# Designing an antibody against ThiS

The target is ThiS from Verrucomicrobiae, a small sulfur carrier protein of thiamine biosynthesis.

Target sequence: MTITLNGKNNSTYKGPILVDEFLSILNLTEVPVLVELNGAAIKKSEFSSTNINDGAIIEIIQISAGG

The binder is an antibody Fv, with each chain numbered sequentially rather than by an antibody convention.

Starting heavy and light chains: VH: QVQLQQSGTELVMPGASVKMSCKASGYTSNREISHWVKQRPGQGLEWIGSILPRVGYVSHNEKFKGKATLTVDESSSTAYMQLSSLTSEDSAVYFCSRSHVTSPLEIYWGQGTSVTVSS VL: DIVLTQSPAILSVSPGERVSFSCRASQNVGNNLHWYQQRTNESPRLIIKYASTLESGIPSRFSGSGSGTDFTLSINSVESEDIADYYCQQQSGTTLTFGGGTKLELK

Predicted starting complex, target first:
């Protein structure tokens, strides 16, 4: 399956990928991020239950915690 | 406790292939990433590649593309690495490690597999 | 490709001395840099995560600092059990990289 990450096409993967799995692949699991999937903001509590499907558009922005 | 048991010492001929294993005991999940690392005698650690089998994801150090093939048998919770076209440069200890995708730095390490390529 | 350069290759110190290990990244890695200890004939052991966070069970004499490209691991009073090789490691994008290592010896 093919997805768009931050405006660029990404590698093909097997089946749906959970948001937390995708973040792990990108080495962002414990990095503060904002995630938007198909135009919808995804809360951290939803990362383990939200699927990224074929043709998905995902935006991931690293954020600085104050300090 | 989760432990990673790696397969035993290999003595192999140049040009051959070897397939080593890394089996997890205890509770495991199909959402774990396995990593493989090479260490030549008296030298440092070198990342070979990583695999997340549930989603068919594999990443390799460019140096090891074509050399190392990574697979996982999920039913036995065993990761495998096959090294092909062996040369003396492949003589090393090979470590596996594993972590859950939600906790990438809660890492379990195997004890290492020693491979010696004879001339 | 990100290269991690560790210096020096060997540190020889007396027990009780402070020692520092240097790691320089060829590109900015933020704080996504970790430190491993490896004793002779053992598997690597994580000691510092995310540049400065001490791993559970690691003595408080170990500390880490730095961000971006320059990182330091320190032991404020070296003990004999600290004899080991030390590696920095980063995870950026889909790849992992180790530094070349620094060997700690006691005089």

The site on the target comprises helical residues Asp20, Glu21, Ser24, Ile25 and Leu26, along with loop residues Tyr13, Lys14, Pro16 to Leu18, Asn27, Thr29 to Val31 and Ser48. Every structure and effect described here is computed, not measured.

Each candidate is compared with the working design, the best so far. Binder residues are marked heavy or light; all others belong to the target.

## 1. Light Y50F

Q: Is predicted binding to the target enhanced by light Y50F?

A: No, it is essentially unaltered. Light Tyr50, in CDR-L2, lies against Glu30 and hydrogen-bonds to it. Phenylalanine keeps the packing but lacks the hydroxyl, so that bond seems to contribute little.

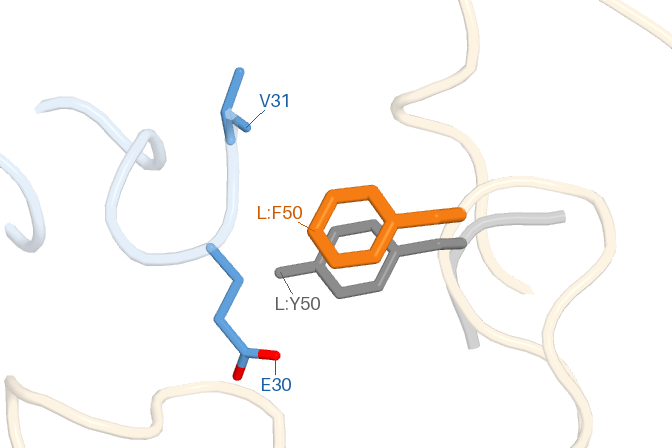
Light Y50F beside target Glu30 and Val31, with the old side chain gray, the new one orange and target residues blue. Dashes in these pictures mark polar contacts in a single prediction; only those that persist from model to model count as bonds in the text.

## 2. Light Y50R

Q: What does light Y50R do to predicted affinity?

A: Nothing meaningful. Arginine could pair with the acidic Glu30, but it only rests against it, forming no salt bridge. The tyrosine's hydrogen bond goes, as does the contact between heavy Pro104 and Glu30.

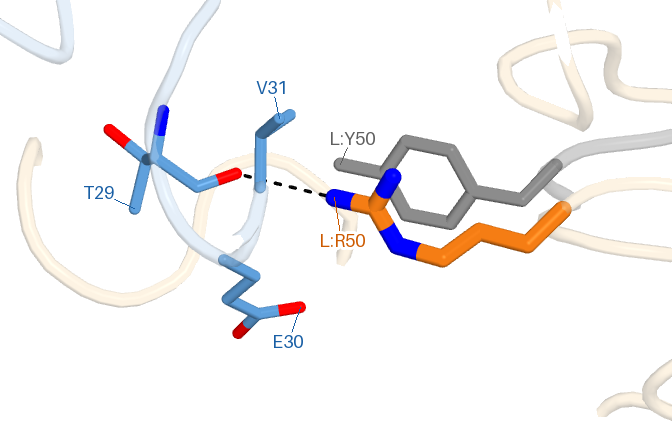
Light Y50R with target Thr29, Glu30 and Val31.

## 3. Heavy P104H

Q: Does heavy P104H affect how the modelled antibody binds?

A: It doesn't appear to. Heavy Pro104, in CDR-H3, sits against Thr29 and Glu30. Histidine contacts Asn27 and Thr29 instead, and light Tyr50 loses its hydrogen bond to Glu30, again at no evident cost.

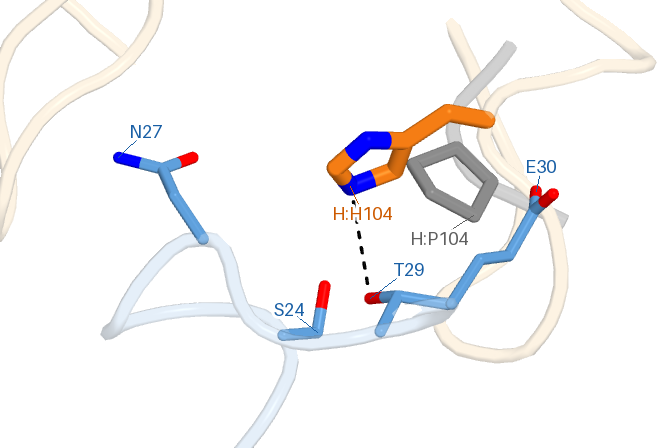
Heavy P104H with target Ser24, Asn27, Thr29 and Glu30.

## 4. Heavy P104G

Q: Would you expect heavy P104G to improve, impair or maintain binding?

A: It likely maintains it. Without the proline ring, the residue only grazes Thr29. Heavy Leu52 leaves Ile25 and light Tyr50 loses its bond to Glu30, while the backbone of light Thr95 gains a hydrogen bond to Asn27. These shifts may offset one another.

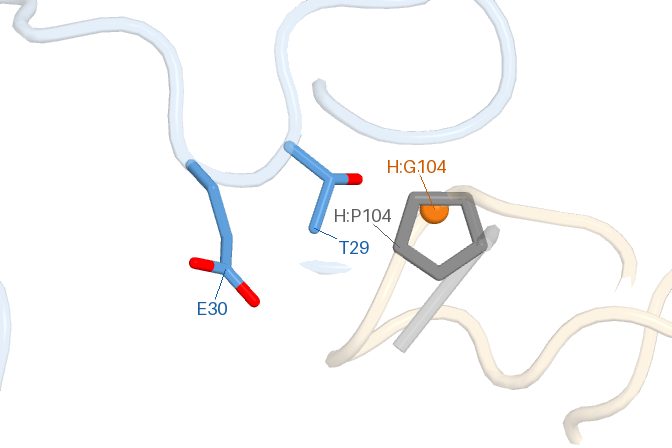
Heavy P104G near target Thr29 and Glu30.

## 5. Heavy G56Q

Q: Is the heavy G56Q variant predicted to be the better binder?

A: No, it is predicted to be comparable. Heavy Gly56, in CDR-H2, hardly reaches Lys14, whereas glutamine lies against it and forms a hydrogen bond. However, heavy Val55 loses its backbone-to-backbone bond with Lys14, so this looks like an even trade.

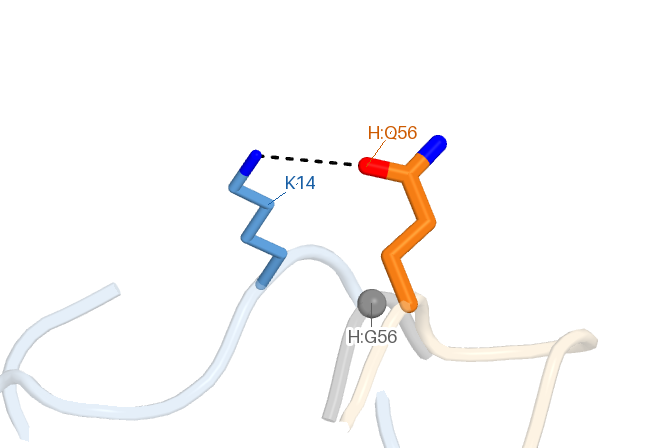
Heavy G56Q beside target Lys14.

## 6. Heavy S103A

Q: Does heavy S103A do anything to predicted binding at all?

A: Not really. Neither serine nor alanine makes lasting contact with the target from this CDR-H3 position, so the hydroxyl appears dispensable.

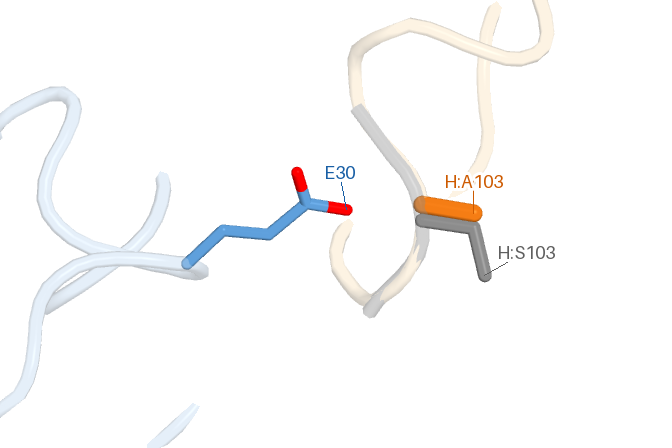
Heavy S103A with target Glu30.

## 7. Heavy R54F

Q: Does heavy R54F enhance binding in the prediction?

A: No, it diminishes it. Heavy Arg54, in CDR-H2, lies along Glu21, forms a salt bridge with it and hydrogen-bonds to the Pro16 backbone. Phenylalanine has neither the charge nor the donors for those bonds. Its placement is too uncertain to describe new contacts.

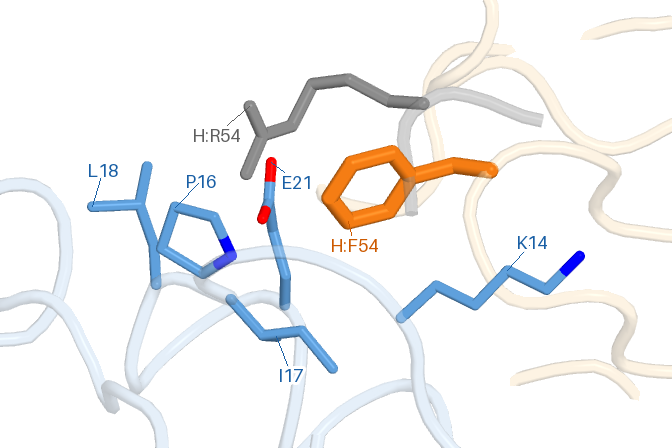
Heavy R54F with target Lys14, Pro16, Ile17, Leu18 and Glu21.

## 8. Light Q91K

Q: What does light Q91K do to computed affinity?

A: It raises it, and this candidate becomes the working design. In CDR-L3, lysine packs against Asn27 just as glutamine does, while the light Thr95 backbone gains a hydrogen bond to Asn27. That bond may help, though it also appears with heavy P104G without a net gain, so the contacts are only a partial explanation.

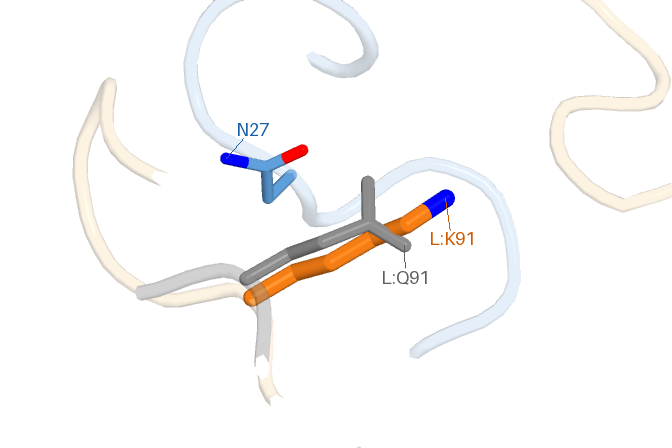
Light Q91K beside target Asn27.

## 9. Heavy V55P

Q: Does heavy V55P affect predicted binding?

A: It seems to: binding weakens. Heavy Val55 touches Ile17 and shares a backbone hydrogen bond with Lys14. Proline, which has no amide hydrogen, contacts both residues but loses the bond. Neighbouring heavy Arg54 also loses its bond to Pro16 and its packing on Glu21. Since heavy G56Q gives up the Lys14 backbone bond harmlessly, disturbing the arginine may be the greater cost.

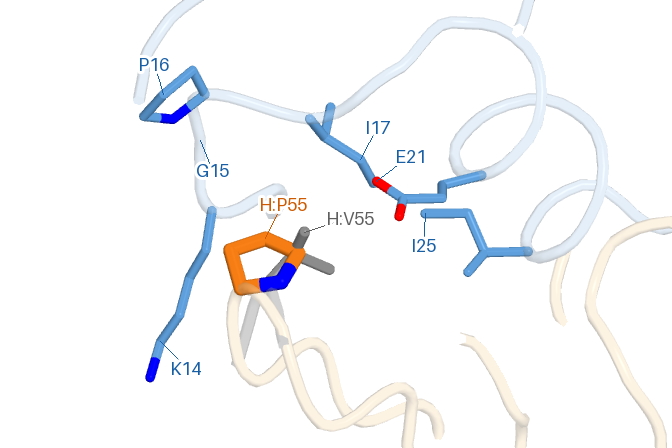
Heavy V55P with target Lys14, Pro16, Ile17 and Glu21.

## 10. Heavy I33K

Q: Is heavy I33K expected to improve, impair or maintain binding?

A: It likely improves it, and the mutation joins light Q91K in the working design. Heavy Ile33, in CDR-H1, simply rests against Ser24. Lysine donates a hydrogen bond to that residue's backbone, suggesting that a long, polar side chain suits this edge of the helix.

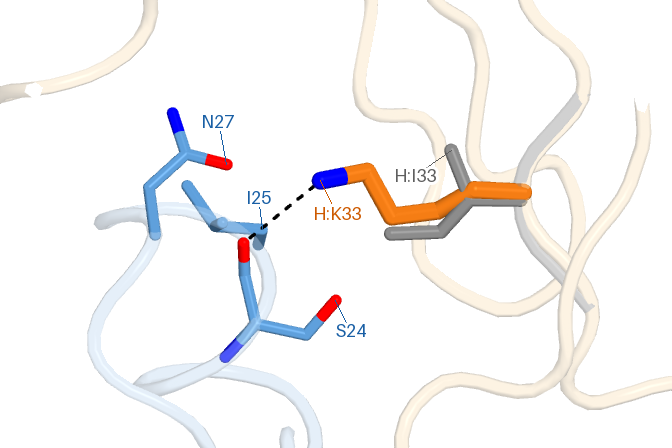
Heavy I33K with target Ser24, Ile25 and Asn27.

## 11. Heavy N30T

Q: Is heavy N30T predicted to make a better binder?

A: No, a comparable one. This CDR-H1 position has no persistent target contact as either asparagine or threonine, which probably explains the indifference.

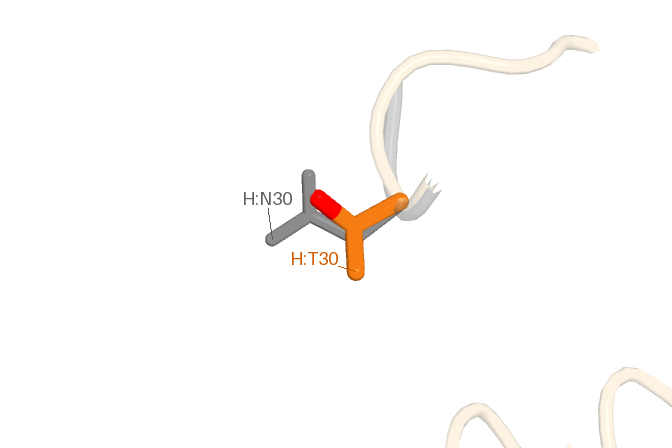
Heavy N30T, with no target residue near enough to draw.

## 12. Heavy T102Y

Q: Does heavy T102Y do anything to modelled binding?

A: Yes, it weakens it greatly. Heavy Thr102, in CDR-H3, fits against Asp20. Tyrosine abandons that contact and only brushes Thr29 and Glu30. The ring may be too bulky for the space threonine occupies.

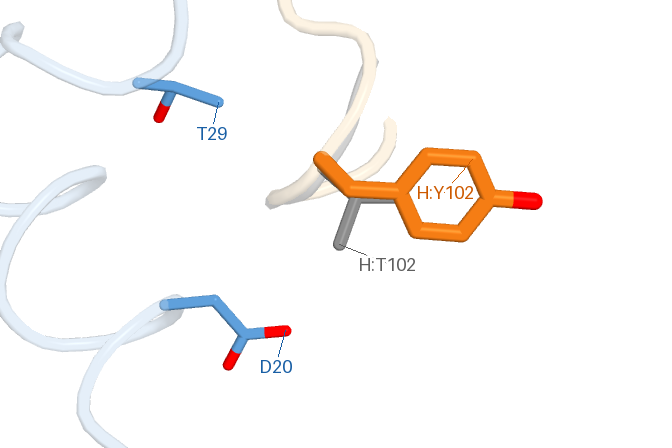
Heavy T102Y with target Asp20 and Thr29.

## 13. Heavy V55P

Q: With heavy Lys33 now present, does heavy V55P enhance predicted binding?

A: No, it diminishes it again. Proline still touches Lys14 and Ile17 without the backbone bond, and heavy Arg54 again loses its hydrogen bond to Pro16. The repetition suggests that proline's rigid backbone distorts this loop.

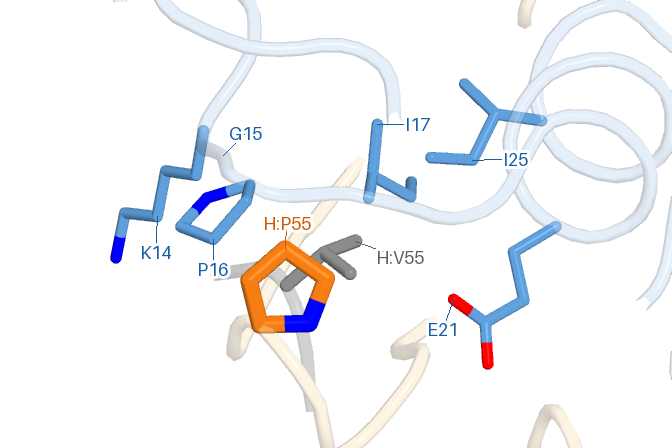
Heavy V55P with target Lys14, Pro16, Ile17 and Glu21.

## 14. Heavy R54L

Q: What does heavy R54L do to predicted affinity?

A: It lowers it sharply. Leucine scarcely reaches Lys14 and Glu21, the salt bridge and Pro16 bond vanish, and heavy Tyr57 comes away from Tyr13. With aromatic and aliphatic replacements both faring poorly, arginine's charge and hydrogen bonding appear to be what matter.

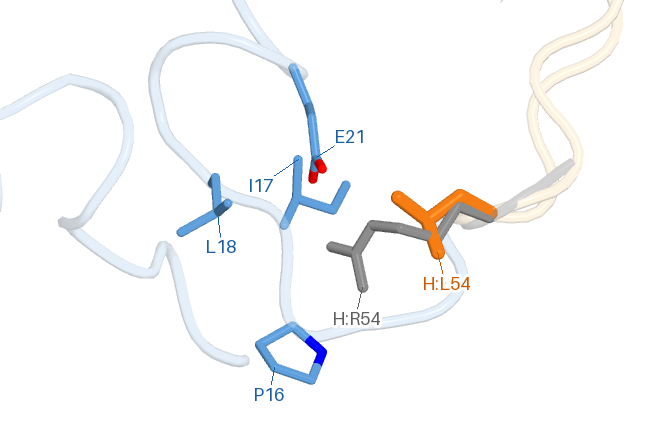
Heavy R54L with target Pro16, Ile17, Leu18 and Glu21.

## 15. Heavy G56L

Q: Does heavy G56L affect how the binder is predicted to bind?

A: It seems to: binding improves, and the working design takes on this mutation. Glycine only skims Thr12 and Lys14, while leucine packs against Lys14, even though heavy Val55 loses its backbone bond there. Leucine may suit the hydrocarbon part of the lysine better than glutamine does, although the two are tested in different backgrounds.

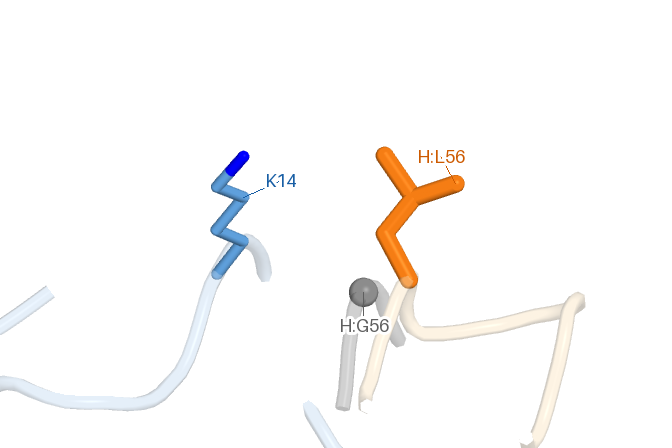
Heavy G56L beside target Lys14.

## 16. Heavy K33I

Q: Should we expect heavy K33I to improve, impair or maintain binding?

A: It likely impairs it severely, so the lysine stays. Heavy Lys33 now hydrogen-bonds to both the backbone and side chain of Ser24. The restored isoleucine can do neither and makes only glancing contact, which supports polar bonding as the source of lysine's advantage.

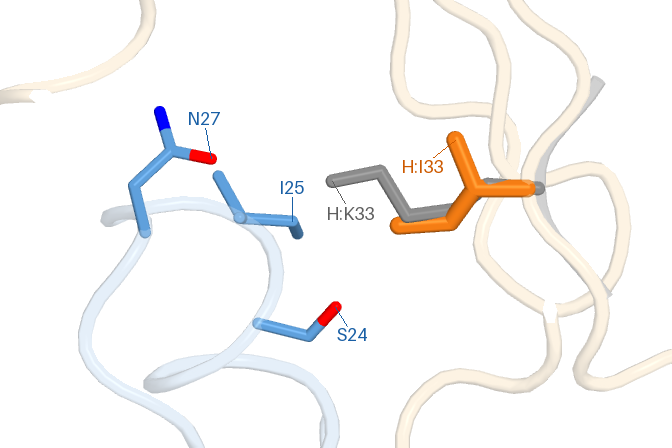
Heavy K33I with target Ser24, Ile25 and Asn27.

## What this target wants

The best design carries heavy I33K/G56L and light Q91K. It is predicted to bind far better than the starting antibody, with moderate confidence in the modelled interface.

Final heavy and light chains: VH: QVQLQQSGTELVMPGASVKMSCKASGYTSNREKSHWVKQRPGQGLEWIGSILPRVLYVSHNEKFKGKATLTVDESSSTAYMQLSSLTSEDSAVYFCSRSHVTSPLEIYWGQGTSVTVSS VL: DIVLTQSPAILSVSPGERVSFSCRASQNVGNNLHWYQQRTNESPRLIIKYASTLESGIPSRFSGSGSGTDFTLSINSVESEDIADYYCQQKSGTTLTFGGGTKLELK

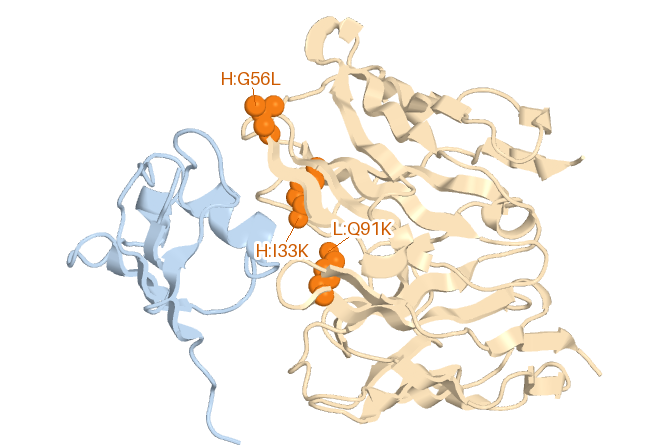
The final complex, with the target pale blue, the binder pale orange and the side chains that differ from the start as orange spheres.

The predictions favor positive, hydrogen-bonding side chains facing the target's helix: heavy Arg54 at Glu21 and the Pro16 backbone, and heavy Lys33 at Ser24. Heavy Arg31 adds salt bridges to Asp20 and Glu21, although it is never varied.

Around that core, they favor leucine at heavy 56 against Lys14, a compact threonine at heavy 102 against Asp20, and lysine at light 91, where CDR-L3 gathers around Asn27. Heavy Leu52, Val55 and Tyr57 cover the hydrophobic patch of Tyr13, Ile17 and Ile25. Light 50 and heavy 30, 103 and 104 accept the substitutions tried without benefiting from them.

The changes to avoid, by these predictions, are hydrophobic replacements at heavy 33 or 54, proline at heavy 55 and a bulky ring at heavy 102.